# Reworking a minibinder against ribosome-binding factor A

The target is bacterial ribosome-binding factor A.

Target sequence: MAAKKSSTPNRGFKVADQIQRDLTELIRELKDPRIGMVTLQAVEVTPDYAHAKVFFSVLVGDADATQDALNQAAGFLRNGLFKRLHIHTVPTLHFMFDRTTERASDMNALIARAVASRSKDDDEA

Starting binder sequence: SLRREIRRLRRKFARFMNSLLRRYLRRARRGEDPEDVADRYINLMSADYDSFDDFIERRIRENQ

Computed backbone of the complex, before any changes:
């Protein structure tokens, strides 16, 4: 069993990584103003390769509007993947905003601003 | 100021890339080859940095 470390293929991870990289480039091509700047955090492909969950963080833009726009563009993005990947079946795409990563980043920025303002007040100006 | 905004965006972007890196490192802990995981992260990071640089360049041009 251990003689072939790849006897259980890692297709899920390789396909997911490839989708993530190509989607990053394809999303740059979208002209929808609701999509500002996003970073894909993870792609999870179902075992039957029929569906892919795409988790994203928003650097610039509204999270809900961005999620709606990406999901409305999912068919277009899937067609772009099909052309790039040359694979028999490309999973359908389901974009989900990653509140955990975004919340942590926003909290750090908020704390930094509050600390800077409090220090200015305390130290005088 | 535009410089302060760009610095803030770079810091936030770096935090997003670090979050992604941590997810990839957990995959290595779960059995993926660490060098293969690193190569995939670098490949993704390249695409993400290109997208970010393009966005920043556009923001700079709009404020000139």
């Amino acid at each position: 069993m251990a003689a072939k470390k790849s006897s259980t293929p890692n297709r899920g991870f390789k396909v997911a990584d490839q989708i993530q990289r190509d989607l990053t480039e394809l999303i740059r091509e979208l002209k929808d103003p609701r999509i500002g700047m996003v970073t894909l955090q993870a792609v999870e492909v179902t075992p039957d390769y029929a569906h892919a969950k795409v988790f994203f963080s928003v650097l610039v833009g509204d999270a809900d509007a961005t999620q709606d726009a990406l999901n409305q563009a999912a068919g277009f993005l899937r067609n772009g993947l099909f052309k790039r990947l040359h694979i028999h079946t490309v999973p359908t795409l389901h974009f989900m905003f990653d509140r955990t990563t975004e919340r942590a980043s926003d909290m750090n920025a908020l704390i930094a601003r509050a600390v800077a303002s409090r220090s200015k007040d305390d130290d005088e100006a | 100021s535009l410089r302060r905004e760009i610095r803030r965006l770079r810091r936030k972007f770096a935090r997003f890339m670090n979050s992604l890196l941590r997810r990839y490192l957990r995959r290595a802990r779960r059995g993926e080859d660490p060098e293969d995981v690193a190569d995939r992260y670098i490949n993704l990071m390249s695409a993400d940095y290109d997208s970010f640089d393009d966005f920043i360049e556009r923001r700079i041009r709009e404020n000139q």

All structures and binding effects described here are predicted by computer, and none has been measured in a laboratory.

## Design 1: R8→K + L44→A + A47→E

Making R8→K + L44→A + A47→E in the starting binder gives a much poorer predicted binder, with no reliable docking position. Binder R8 has no steady contact to lose, but in the second helix L44 rests against target Q20 and R21, and A47 against target T24. Shrinking one side chain while enlarging and charging the other may spoil this fit. The starting sequence remains the working design.

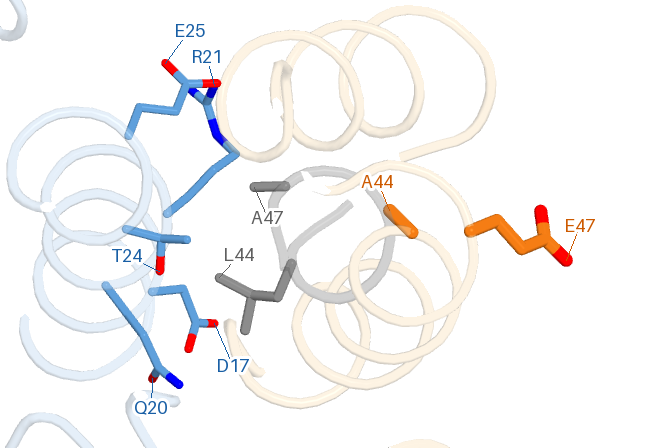
A47→E and L44→A are overlaid on the earlier pose near target Q20, R21 and T24, with old side chains gray, new ones orange and target residues blue. Only one of the repeated predictions is pictured each time, with dashes for its possible hydrogen bonds; the text counts only contacts that most of the models share.

## Design 2: S19→R + R40→W

With S19→R + R40→W, predicted binding is far weaker, and again no dependable pose emerges. In the working design, S19 hydrogen-bonds to target T101 and R40 forms a salt bridge with target D17. Tryptophan cannot supply that charge, and arginine may be too long for the serine's place. Neither substitution is kept.

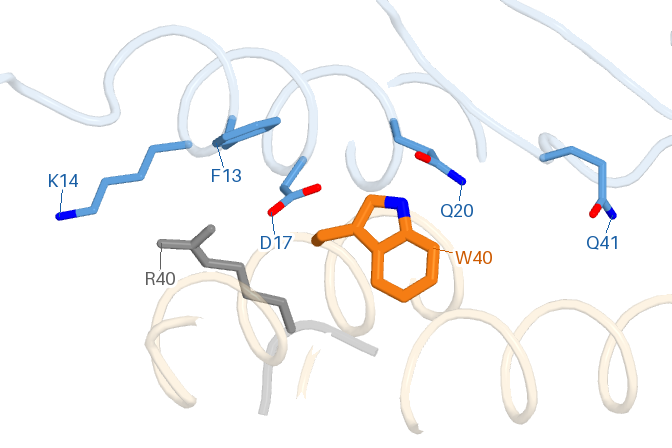
R40→W is overlaid on the earlier pose near target F13, K14 and D17.

## Design 3: F16→I + Y24→H + S51→W

The combination F16→I + Y24→H + S51→W comes out far ahead in the prediction and becomes the working design. In the first helix, I16 keeps the phenylalanine's packing against target T39, S57 and L59 and its backbone hydrogen bond to Q41, while giving up target V58, T101, E102 and S105. H24 loses the tyrosine's hydrogen bond to target D17. In the second helix, W51 reaches target M37 as well as R28, which the serine already touched.

The binder shifts, and its L20 gains a backbone hydrogen bond to target Q41. A compact side chain at 16 may allow better seating while the broad ring at 51 covers more nonpolar surface, but the three effects cannot be separated.

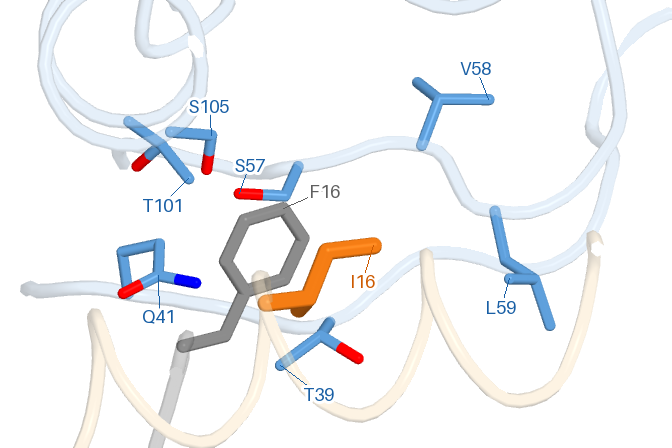
F16→I is shown with target T39, Q41, S57 and L59.

## Design 4: R23→N + W51→V

R23→N + W51→V is computed to be unfavorable and is not kept. Binder R23 lies against target Q41 and A42 and forms a salt bridge with D98, whereas the short, neutral asparagine only hydrogen-bonds to Q41. V51 still touches target R28 and M37, though with a smaller side chain. The lost charge pair, reduced coverage or both could be responsible.

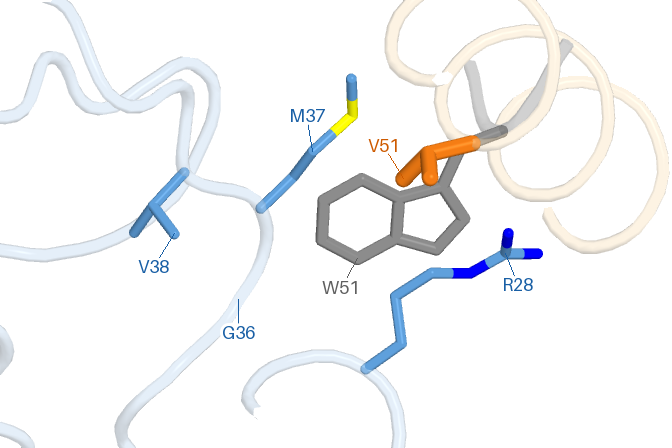
W51→V is shown with target R28, M37 and V38.

## Design 5: L9→F + S19→A + R27→N

Predicted binding is much weaker after L9→F + S19→A + R27→N. Binder position 9 moves from target L59 to V60. Alanine lacks the hydroxyl that links S19 to target Q41 and T101, and N27 loses the arginine's salt bridge to target D17. The pose shifts, and binder I16 and L20 lose their backbone hydrogen bonds to target Q41, suggesting that the first helix has slipped. Design 3 stays in place.

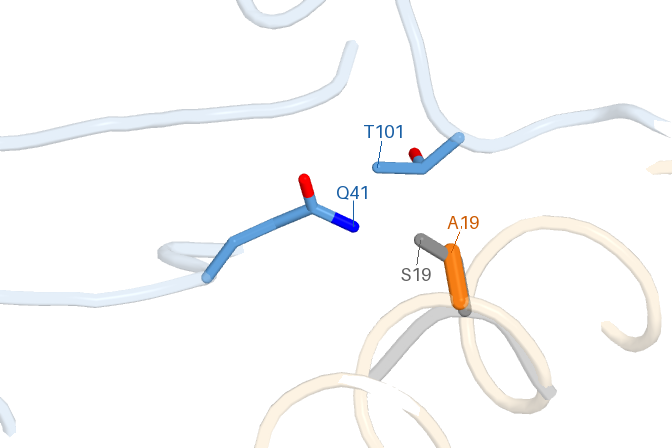
S19→A is shown near target Q41 and T101, with the old binder overlaid on the new pose.

## Design 6: R23→K + L44→V

The pair R23→K + L44→V is predicted to be very harmful and is dropped. K23 retains the salt bridge to target D98 and hydrogen-bonds to Q41, but no longer packs against A42. V44 only grazes target Q20, where leucine covers Q20 and R21. Binder R40 also ends up near target R21, a like charge. Preserving charge and hydrophobicity is evidently not enough here, perhaps because side-chain reach and shape matter too.

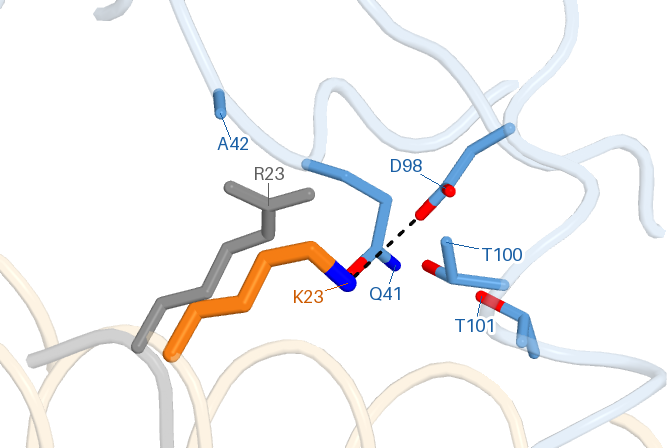
R23→K is shown with target Q41, A42 and D98.

## Design 7: L9→T + R23→Q + F55→L

L9→T + R23→Q + F55→L falls far behind in the prediction, leaving no trustworthy pose. In the working design, L9 meets target L59, R23 pairs with target D98, and F55 covers target M37 and V60. Trimming two hydrophobic contacts while removing a charge may weaken too many supports at once. None is carried forward.

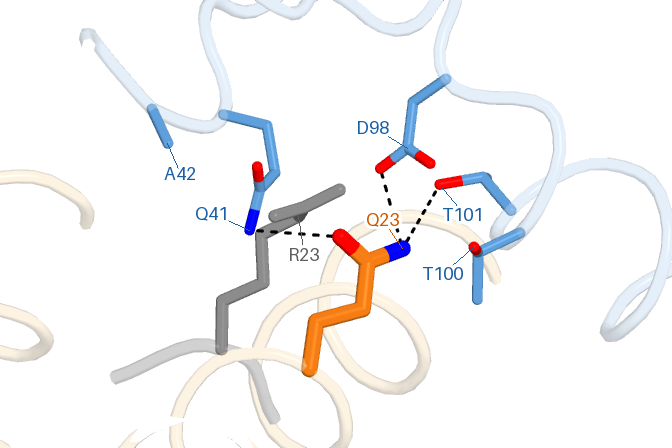
R23→Q is shown with target Q41, A42 and D98.

## Design 8: M17→S + F55→L

M17→S + F55→L makes a much poorer predicted binder and is set aside. Binder M17 only brushes target T39, and serine has no steady contact. L55 keeps target V60 but loses M37, suggesting that the larger ring is useful for spanning both. Binder S19 also loses its hydrogen bond to target T101, although D48 gains one to target T39. An effect of M17→S on the binder's own packing remains possible.

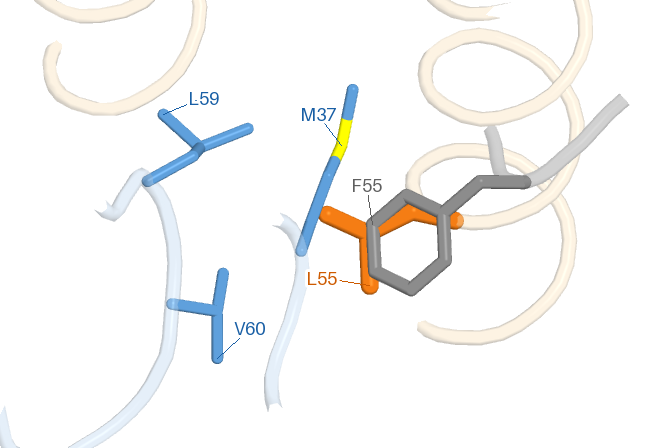
F55→L is shown with target M37, L59 and V60.

## Design 9: N43→D + D48→N

With N43→D + D48→N, predicted binding is stronger, and this becomes the working design. Binder position 43 only skims target R21 before and after. At 48, a salt bridge to target R28 gives way to hydrogen bonds with R28 and T39. An amide can both donate and accept hydrogen bonds, which may suit this spot, while D43 could add mild attraction to the nearby arginine. The pair wins together, even though binder R40 loses its salt bridge to target D17.

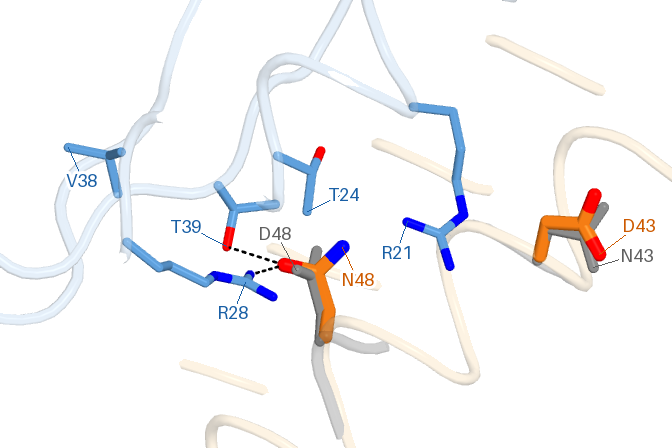
D48→N and N43→D are shown with target R21, R28 and T39.

## Design 10: L2→I + D43→E

L2→I + D43→E is predicted to be harmless but no improvement, so design 9 stays. Neither side chain at binder position 2 has a steady target contact. The longer E43 packs against target R21, which aspartate hardly reaches, yet this closer approach brings no clear gain.

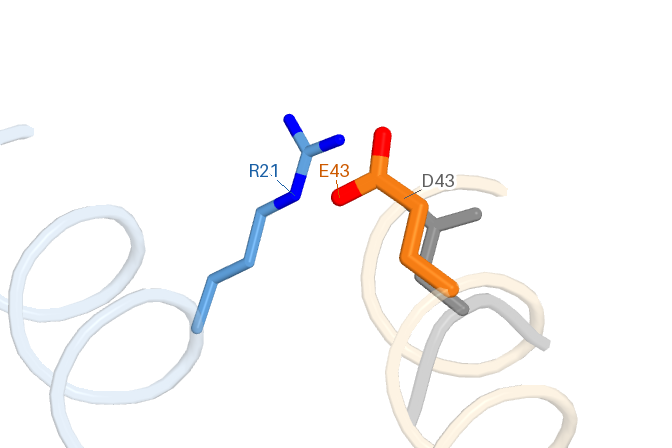
D43→E is shown beside target R21.

## Design 11: K12→S + R22→Y

Predicted binding is about the same with K12→S + R22→Y. Binder K12 packs against target L59 and hydrogen-bonds to the backbone of V58 and L59, whereas serine just grazes L59. Y22 loses the arginine's faint touch on target A104. New contacts, including a salt bridge from binder D50 to target R28, may compensate, or the lysine's bonds may simply contribute little. The working design is unchanged.

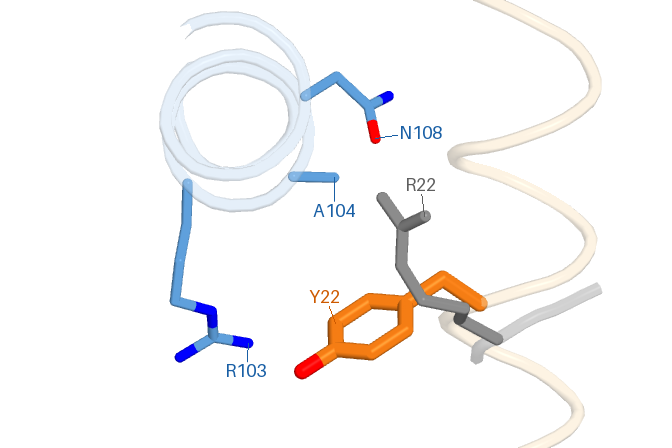
R22→Y is shown near target R103, A104 and N108.

## Design 12: K12→L + F13→M

K12→L + F13→M comes out level in the prediction and is not adopted. L12 still packs against target L59 without the lysine's hydrogen bonds, while binder position 13 switches from target L59 to M37. Binder W51 and F52 add contacts with target I27 and M37, respectively. This hydrophobic patch seems to accept more than one arrangement of nonpolar side chains.

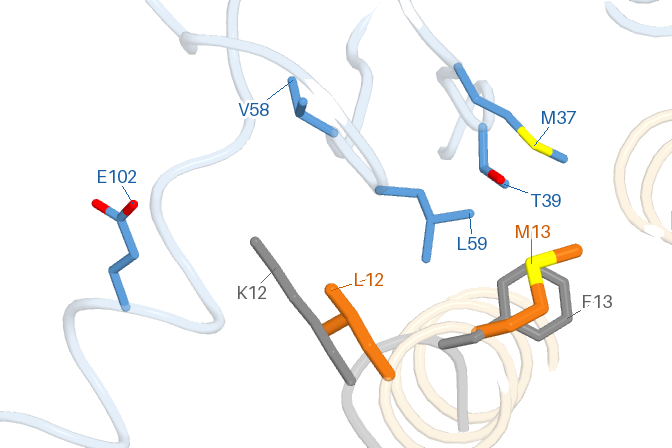
K12→L and F13→M are shown with target M37, V58 and L59.

## Design 13: S19→H + R27→I + R40→K

S19→H + R27→I + R40→K is computed to be strongly unfavorable. H19 trades the serine's hydrogen bond to target Q41 for bonds to D98, T100 and T101. I27 touches target F13 but cannot keep the salt bridge to D17. K40 leaves target D17 for R21 and sits near the like-charged K14. The binder shifts, and its N48 loses the hydrogen bond to target T39. These costs apparently outweigh the new bonds, and design 9 stays.

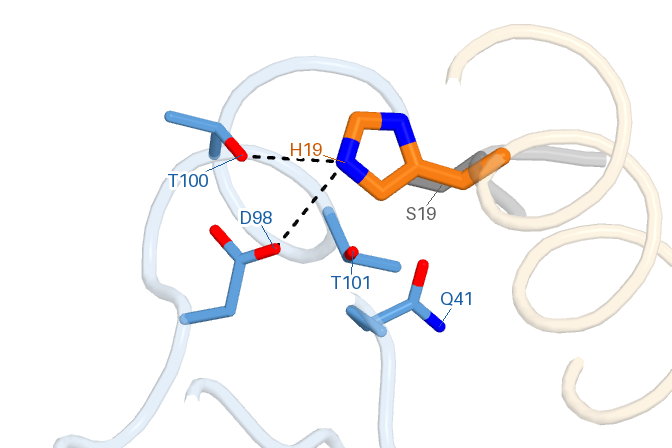
S19→H is shown with target Q41, D98, T100 and T101.

## Design 14: E32→R + D36→N + W51→F

The set E32→R + D36→N + W51→F gives a poorer predicted binder and is discarded. R32, in the binder's loop, gains contact with target F13, while position 36 stays clear of the target. F51 keeps target R28 and M37 but loses the tryptophan's contact with V38. As in design 4, a smaller side chain at 51 may cover too little, though binder F13 and R23 also lose packing against target L59 and A42, respectively.

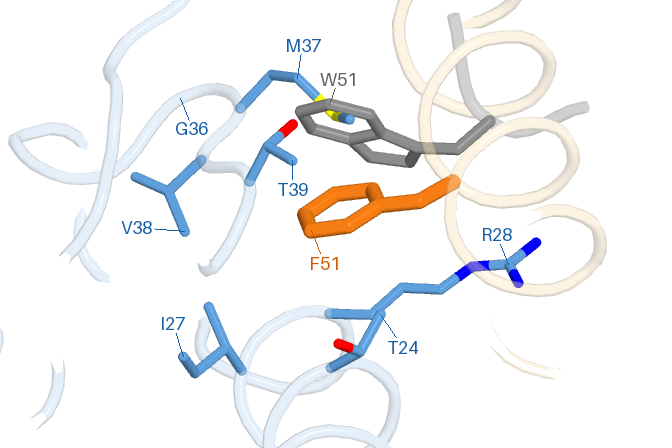
W51→F is shown with target R28, M37 and V38.

## Design 15: R23→Y + L44→R + F52→Y

Under R23→Y + L44→R + F52→Y, predicted binding is far weaker. Y23 hydrogen-bonds to target E44 but gives up the salt bridge to D98. R44 still packs against target Q20, yet brings a positive charge close to R21. Y52 keeps the phenylalanine's contact with target L59. The pose shifts and binder I16 loses target T39, plausibly because of the altered charges. The working design is retained.

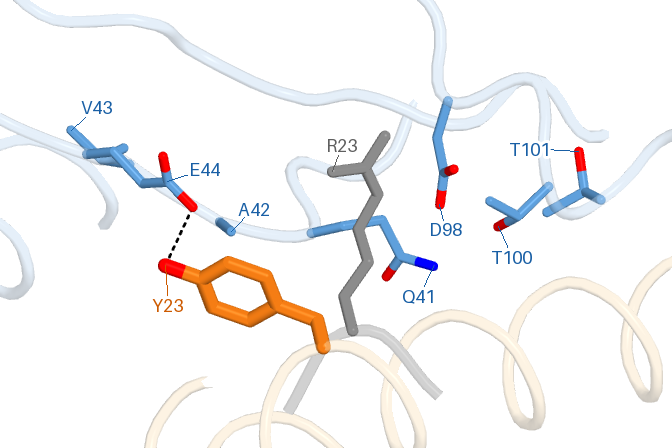
R23→Y is shown with target A42, E44 and D98.

## Design 16: L20→V + R23→L + F52→L

L20→V + R23→L + F52→L is predicted to be harmful and is not kept. V20 and L23 both touch target Q41, but position 20 loses its backbone hydrogen bond there, and position 23 loses target A42 and D98. L52 moves from target L59 to M37. Binder I16 also loses its backbone bond to target Q41, so nonpolar contact alone seems a poor replacement for this polar network.

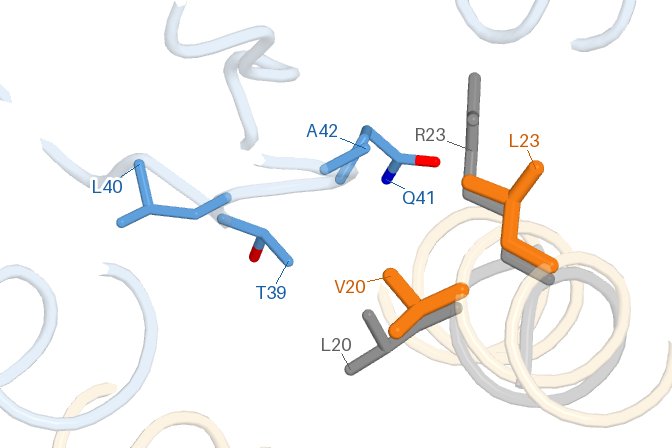
R23→L and L20→V are shown near target Q41 and A42, with the old binder overlaid on the new pose.

## Design 17: L9→Y + D43→E

L9→Y + D43→E leaves predicted binding essentially unchanged, and design 9 stays. Y9 reaches target V60 as well as L59, and E43 forms a salt bridge with target R21. Binder N48 loses its hydrogen bond to target R28 while gaining packing against T39. The contacts do not clearly explain why the additions bring no benefit.

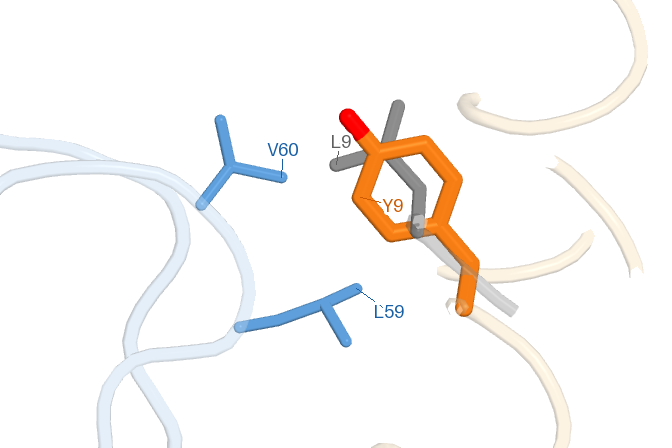
L9→Y is shown with target L59 and V60.

## Design 18: E32→D + D33→P + L44→Q

E32→D + D33→P + L44→Q ends up far behind in the prediction and is dropped. In the binder's loop, D32 gains contact with target F13, while position 33 remains away from the target. Q44 replaces leucine's packing against target Q20 with a hydrogen bond. The pose shifts, binder F13 loses target L59, and binder R40 approaches the like-charged target R21. Lost packing at 44 may be responsible, though proline could also reshape the loop.

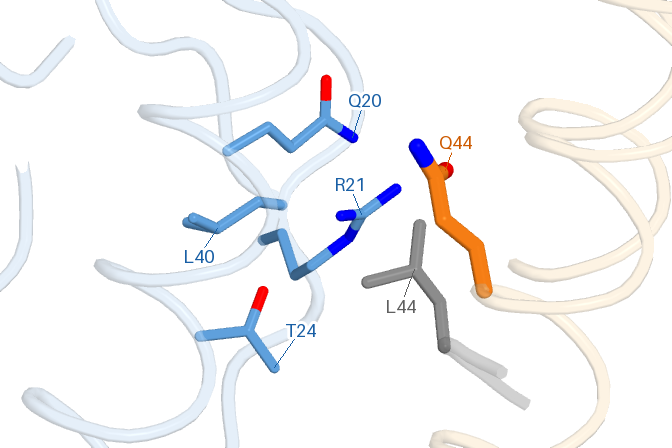
L44→Q is shown with target Q20, R21 and T24.

## The final design

Design 9 is the best overall, carrying F16→I + Y24→H + S51→W + N43→D + D48→N. It is a much better predicted binder than the start, and its interface is modelled with confidence.

Final sequence: SLRREIRRLRRKFARIMNSLLRRHLRRARRGEDPEDVADRYIDLMSANYDWFDDFIERRIRENQ

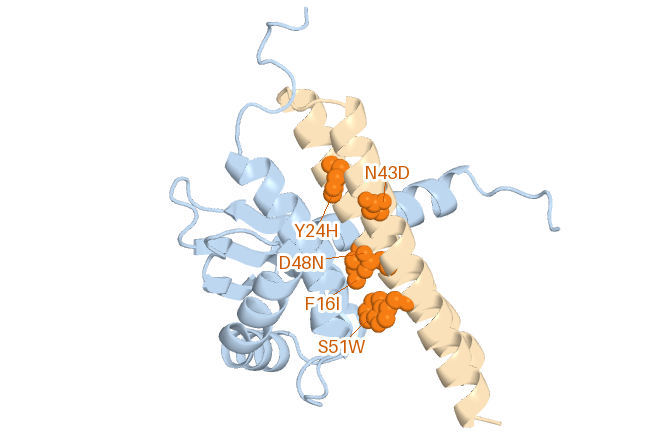
The final complex shows the target in pale blue and the binder in pale orange, with side chains changed from the start as orange spheres.

## What this target wants from a binder

The predictions favor hydrophobic coverage of target M37, L59 and V60, with polar contacts alongside. Because substitutions come in groups, each single-position preference is an inference.

On the binder's first helix, they favor compact I16 against target T39, S57 and L59, and both I16 and L20 placed for backbone hydrogen bonds with Q41. Small, polar S19 also bonds to target Q41, while the long, positive R23 and R27 pair with target D98 and D17. Every design replacing R23, even with lysine, is a poorer predicted binder.

On the second helix, they favor leucine at 44 against target Q20, an amide at 48 near target T39 and R28, and tryptophan at 51 across target R28, M37 and V38. Phenylalanines at 52 and 55 cover target L59, M37 and V60. Position 43 accepts either acidic side chain, and positions 2, 9, 12, 13 and 22 tolerate some changes.

The predictions argue against shrinking binder positions 51 or 55, replacing L44, removing the arginines at 23 and 27, or crowding positive charge near target K14 and R21. They also give little reason to chase an extra hydrogen bond or salt bridge at the expense of the packing around it.